Design of a minibinder against a Streptomyces MarR family regulator

The target was a MarR family winged helix-turn-helix transcriptional regulator from Streptomyces.

Target sequence: MLKPAGITALQYTALTVLERHDGISAAQLARDSFVTAQSMADMVRALESRGLIRREPNPANRRERLILLAAPGRRLLAEYAEPARALEERMVADLTTEEVDALRHALVGAWQSLS

Starting binder sequence: SKRLRAYKVAKRVVKKFKKLVKKAYENGGEEDIETAEEIAIFLARLGIPENGVFLAYAIENKDKKKYKKVEKVFDKAIDLLDDLIEEEEEEEAQ

All structures and binding effects described here came from a prediction model, not from laboratory measurements.

The first step combined L46->E, V53->T and A77->M, and was predicted to bind more weakly than the starting design, which remained the reference. In binder helix 2, L46 had rested against target L103 and R104. Glutamate formed a salt bridge with R104 but left L103 and sat near the like charge of target E88. T53 in helix 3 hydrogen-bonded to target T13 while losing target S33, and M77 in helix 4 added target A110. The new polar bonds may not have repaid the lost packing.

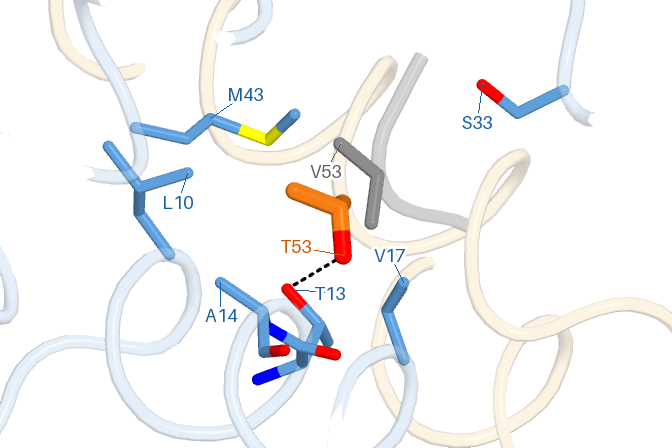
V53->T beside target T13, A14 and S33, with the old side chain gray, the new one orange and target residues blue. These views use one predicted model apiece and draw its polar contacts as dashes; a bond that most other predictions lack is treated as absent in the text.

With E34->F and E38->T, both in helix 2, computed binding went down. Phenylalanine gave up a salt bridge to target K3 and only grazed target M1. Threonine kept target L87 and added M91, although binder I41 lost its own contact with L87. Removing acids from a region facing a lysine was a plausible cost.

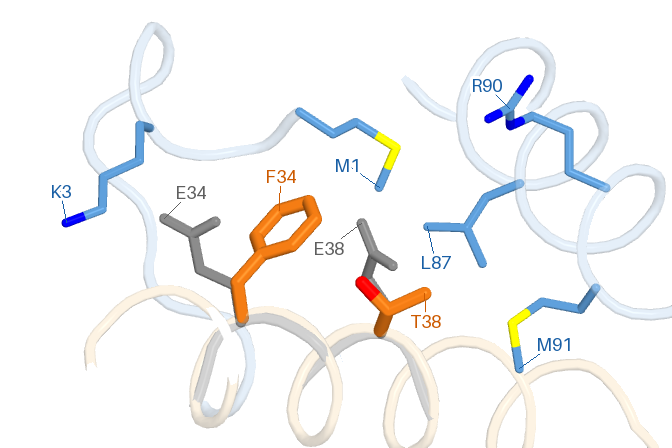
E38->T and E34->F near target M1, K3, L87 and M91.

Next, Y7->R, E34->R and K72->G left predicted affinity about the same, and the reference was kept. Position 7 in helix 1 largely withdrew from target A102, while position 72 in helix 4 stayed marginal. The bridge to target K3 vanished again, so its loss alone was an unlikely explanation for the previous result.

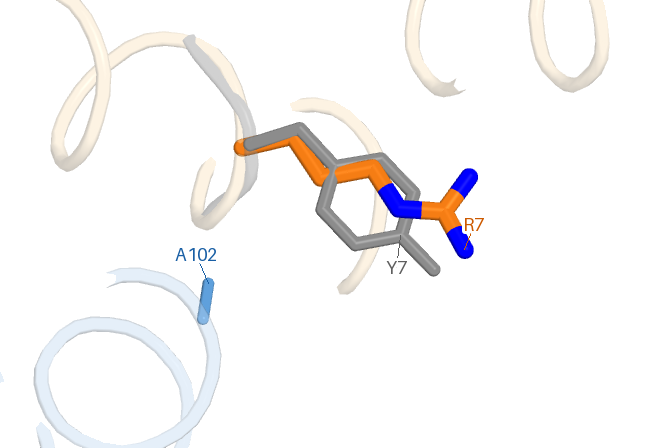
Y7->R beside target A102.

I39->A with A77->R was strongly disfavored by the calculation. I39 in helix 2 had only brushed target M91, but A77 had fitted against target A106 and L107. Arginine touched A110 instead, and binder helix 1 lost contacts with target E98, A102 and L107. A long, charged side chain may have disrupted this nonpolar patch, or trimming I39 may have loosened the binder's core.

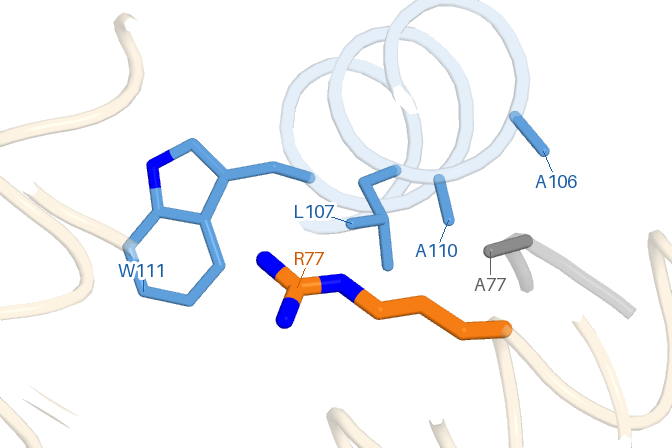
A77->R among target A106, L107, A110 and W111.

The pair L43->Y and N51->M was predicted to bind more tightly and became the reference. In helix 2, tyrosine settled against target L107, which leucine had scarcely reached. In helix 3, methionine kept asparagine's contact with target W111 while offering a greasier partner for the indole ring. Binder F17 and L46 also gained L107, though F74 lost it and L46 lost target L103 and a backbone hydrogen bond to R104. Better nonpolar coverage around L107 and W111 probably helped.

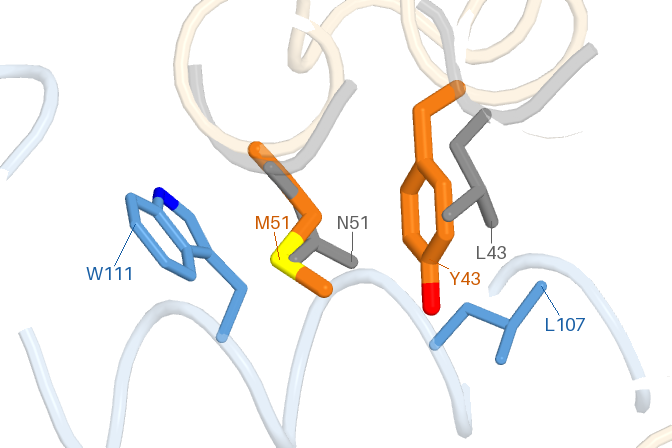
N51->M and L43->Y with target L107 and W111.

Reverting with Y43->L, alongside V70->A, made no clear difference to computed binding, so the reference retained Y43. Binder positions 17, 43 and 46 drew back from target L107, while L46 recovered its hydrogen bond to target R104. Position 70 in helix 4 had no lasting target contact either way. This suggested that M51 mattered more than Y43, although the extra substitution clouded the comparison.

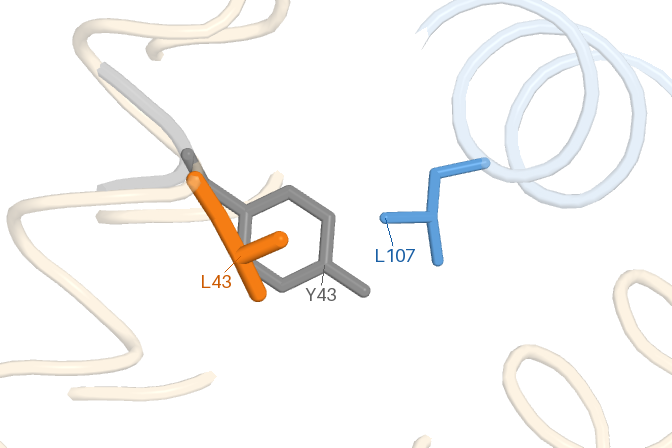
Y43->L beside target L107.

Introducing E34->W and R45->W in helix 2 was expected to reduce affinity sharply. W34 found no stable partner. R45 had lain along target A84, R85 and E88, pairing with the glutamate's charge, whereas tryptophan touched E88 and V92 without a salt bridge. Binder I41 also lost target M1 and L2, hinting that the bulky rings disturbed the seating of this helix.

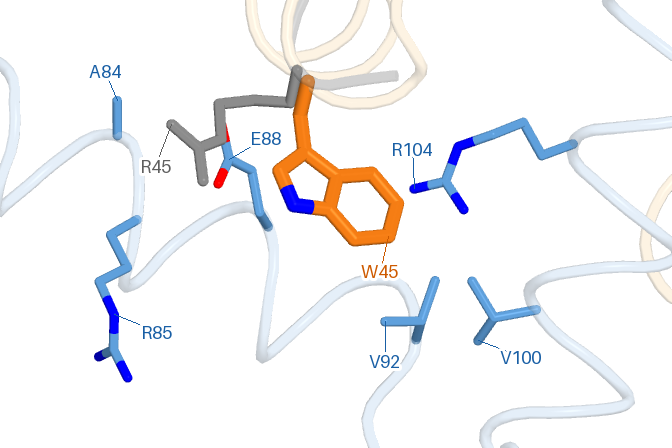
R45->W near target A84, R85, E88 and V92.

The step comprising A10->N, E37->Q and Y57->W was far inferior by the score. A10 in helix 1 had nestled against target A102 and L103; asparagine lost A102 and hydrogen-bonded to the backbone of target E99. Q37 in helix 2 still met target A9, and W57 in helix 3 preserved tyrosine's contacts while adding target T36. A larger, polar residue in the snug site at position 10 was the likeliest cause, though it was not tested alone.

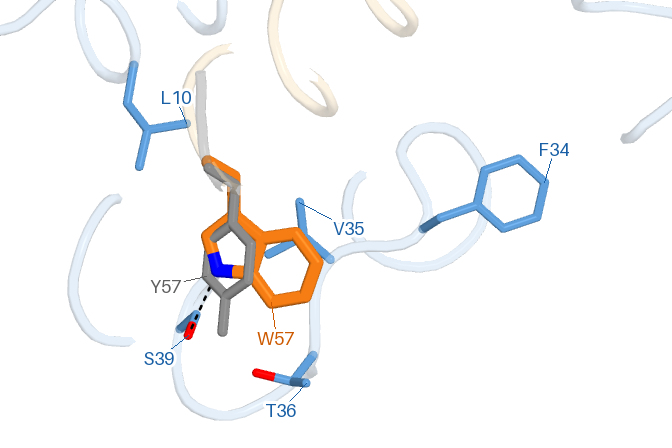
Y57->W with target L10, V35, T36 and S39.

Computed binding fell with E34->D, L46->N and K72->R. Aspartate preserved the bridge to target K3, and R72 stayed at the fringe of target L114. Asparagine hydrogen-bonded to target R104 but surrendered leucine's contact with L107. As with E46, a polar bond seemed a poor exchange for hydrophobic packing at this position.

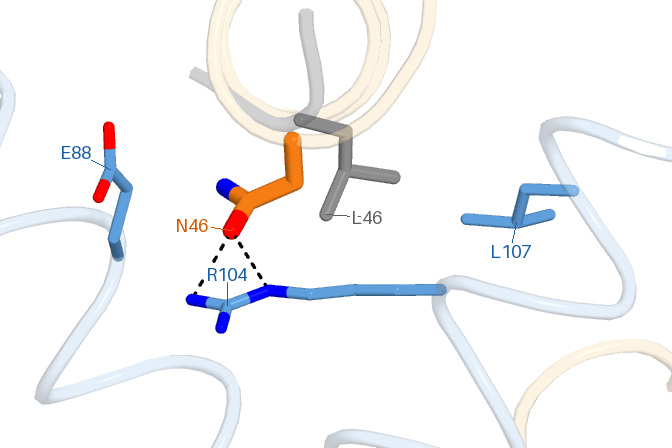
L46->N near target E88, R104 and L107.

I48->M with K72->R had no appreciable effect on predicted affinity and was not retained. From the loop between binder helices 2 and 3, methionine kept target V108 and traded W111 for L107, apparently an even nonpolar exchange. The tolerance of R72 here also pointed toward N46 in the preceding decline.

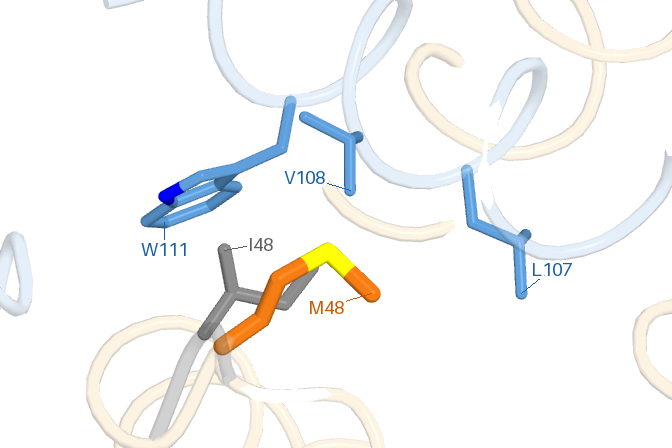
I48->M among target L107, V108 and W111.

The calculation rated R45->I with A77->I about level with the reference, which stayed in place. I45 kept only target A84 and lost the bridge to E88, while I77 extended from target A106 to L107 and A110. Either the bridge was dispensable or the added packing offset it. Position 77 could evidently hold more than alanine, so arginine's charge or length was more suspect than bulk as such.

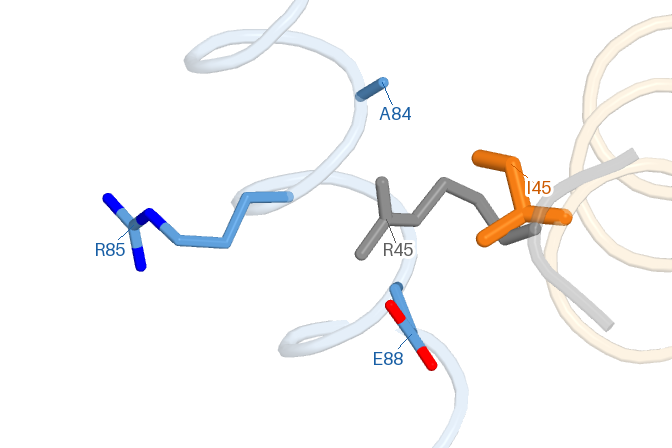
R45->I near target A84, R85 and E88.

Together, K2->R, G52->A and A56->S were expected to enhance affinity, and all were carried into the new reference. At the start of helix 1, arginine turned a glancing contact with target E98 into a salt bridge. In helix 3, the methyl group of A52 met target T13, and replacing glycine may also have steadied the helix. S56 touched target A9 and L10 just as alanine had. The first two offered the clearer explanations, but none was isolated.

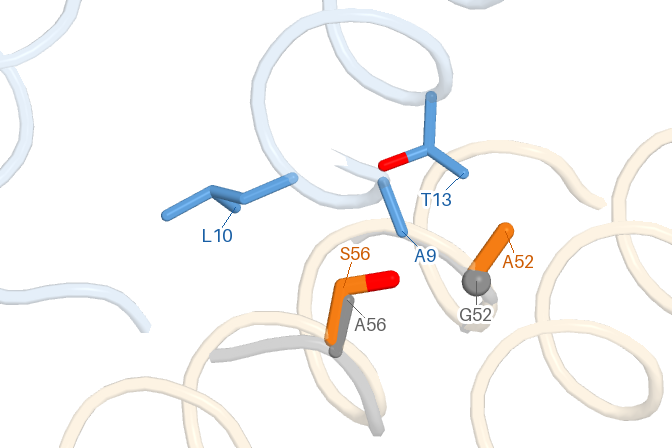
A56->S and G52->A beside target A9, L10 and T13.

The combination of R5->H, A6->R and E30->S was disfavored by the calculation. R6 kept alanine's contacts with target E98 and E99 without forming a salt bridge. Meanwhile, H5 in helix 1 lost the bridge to E99, and S30 in helix 2 lost the one to target K3. Binder E50 also lost its hydrogen bond to target H21. Weaker charge pairing was a reasonable interpretation.

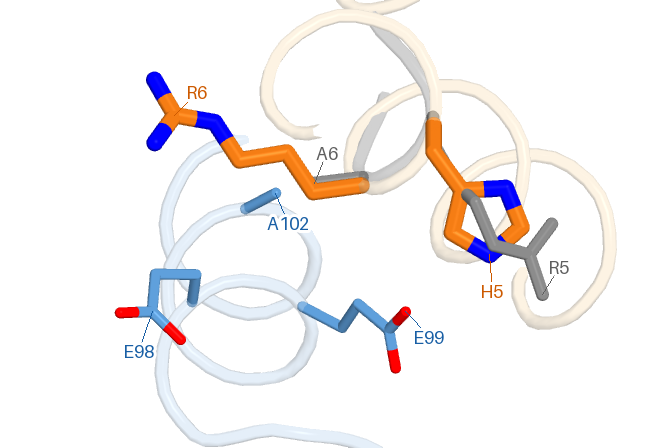
A6->R and R5->H near target E98, E99 and A102.

With V53->Q and L84->E, the binder was predicted to bind more weakly. Glutamine kept target T13 and A14, reached V17 and hydrogen-bonded to S33, but neighboring binder F54 lost S33, and the bridge from binder R2 to target E98 disappeared. Position 84 in helix 4 gave up only a faint contact with target H105. As with T53, a new hydrogen bond brought no net benefit, suggesting that this site suited a compact nonpolar residue.

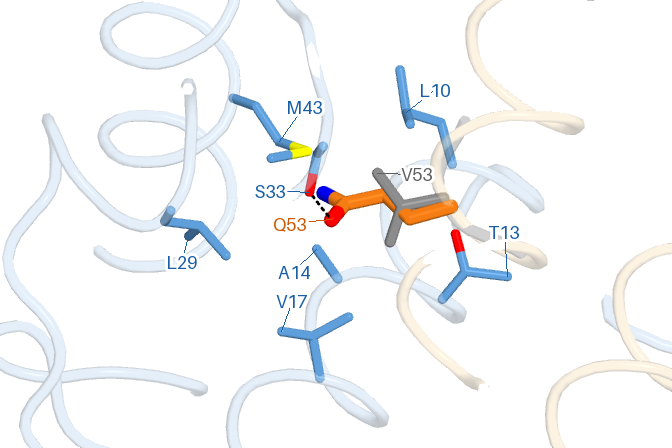
V53->Q among target T13, A14, V17 and S33.

Computed binding dropped steeply with Y43->L, E50->D and Y57->D. In helix 3, the shorter D50 escaped the like charge of target D32 but lost target V17 and the hydrogen bond to H21. D57 kept only target L10, forfeiting V35 and the hydrogen bond to S39. L43 again loosened the contact with target L107, but that had been tolerated earlier, so the helix 3 substitutions probably did most of the damage.

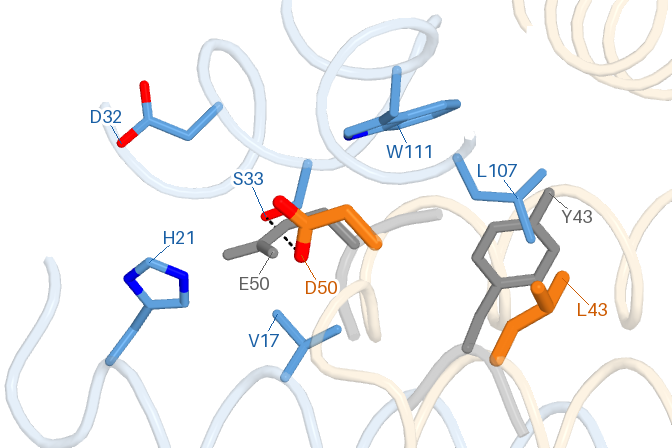
E50->D and Y43->L with target V17, H21, D32 and L107.

The step with R2->K, R45->A and S56->A was inferior by the score. K2 touched target E98 without a salt bridge, A45 retained only a simple contact with target E88, and position 56 kept its partners. Losing both bridges may have been costly, but the reversions at 2 and 56 could not be separated from the truncation at 45.

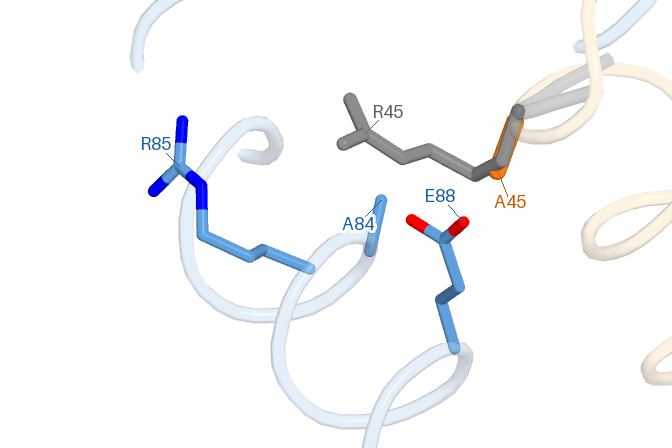
R45->A near target A84, R85 and E88.

Predicted affinity was essentially unchanged by R3->Y and K76->E, and neither was kept. Position 3 in helix 1 lost only a fleeting contact with target E98. In helix 4, E76 maintained lysine's contacts with target A110 and L114 and added S113. These partners were uncharged, which may explain why reversing the charge was tolerated.

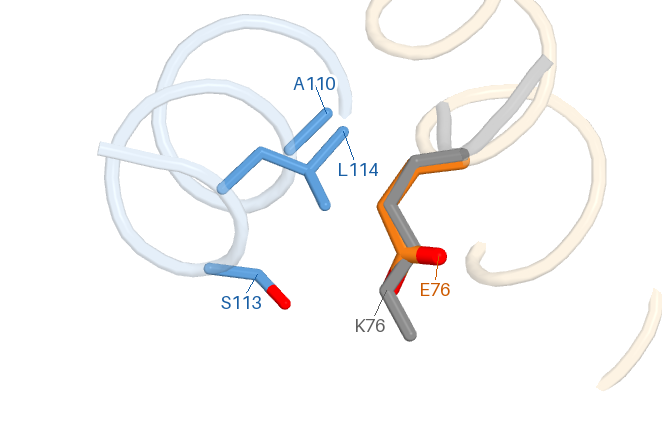
K76->E beside target A110, S113 and L114.

R2->I with E38->R was expected to reduce affinity. Isoleucine still touched target E98 but could not pair with its charge. R38 stayed against target L87, yet placed a positive charge where glutamate had bridged to target R90. Both substitutions removed complementary charges, so either could have contributed.

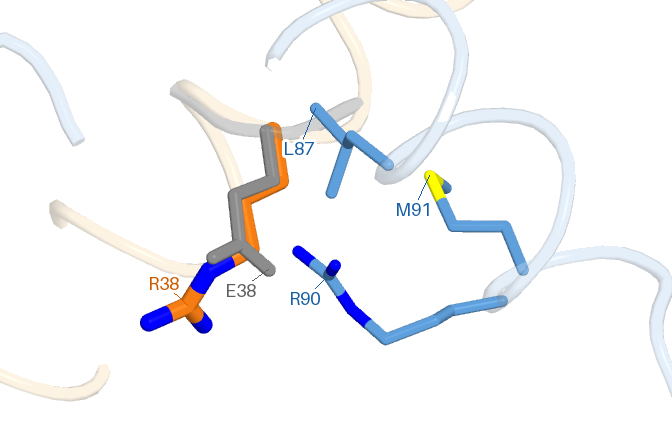
E38->R near target L87, R90 and M91.

The best design overall carried K2->R, L43->Y, N51->M, G52->A and A56->S. It was predicted to bind much more tightly than the starting design, with a confidently modelled interface.

Final binder sequence: SRRLRAYKVAKRVVKKFKKLVKKAYENGGEEDIETAEEIAIFYARLGIPEMAVFLSYAIENKDKKKYKKVEKVFDKAIDLLDDLIEEEEEEEAQ

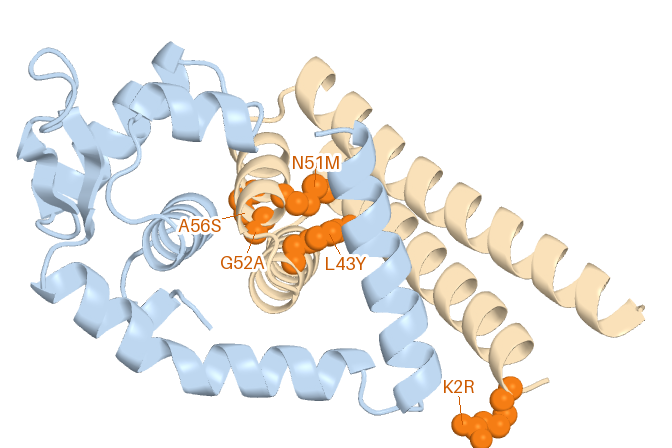
The final complex, with the target pale blue, the binder pale orange and side chains that differ from the start as orange spheres.

Overall, the predictions favored nonpolar coverage of target L103, L107 and W111, though every inference came from grouped substitutions. On the binder, that meant small A10, hydrophobic L46 and M51, isoleucine or methionine at 48, and alanine or isoleucine at 77, with Y43 apparently optional. F42 against target M91, V92 and L103 was present throughout but untested. Along binder helix 3, the favored arrangement placed compact A52 and V53 against target T13, a full-length E50 reaching target H21, and an aromatic Y57 over target L10, V35 and S39.

Around that core, the calculation favored binder arginines at 2 and 5 facing target E98 and E99, and glutamates at 30 and 38 facing target K3 and R90. R45 paired with target E88, although isoleucine was tolerated there alongside I77. Binder positions 3, 7, 72 and 76 appeared permissive. The predictions argued against polar replacements at 10, 46 and 53, arginine at 77, tryptophans at 34 and 45 together, and short acids at 50 and 57, even where a replacement offered a new hydrogen bond.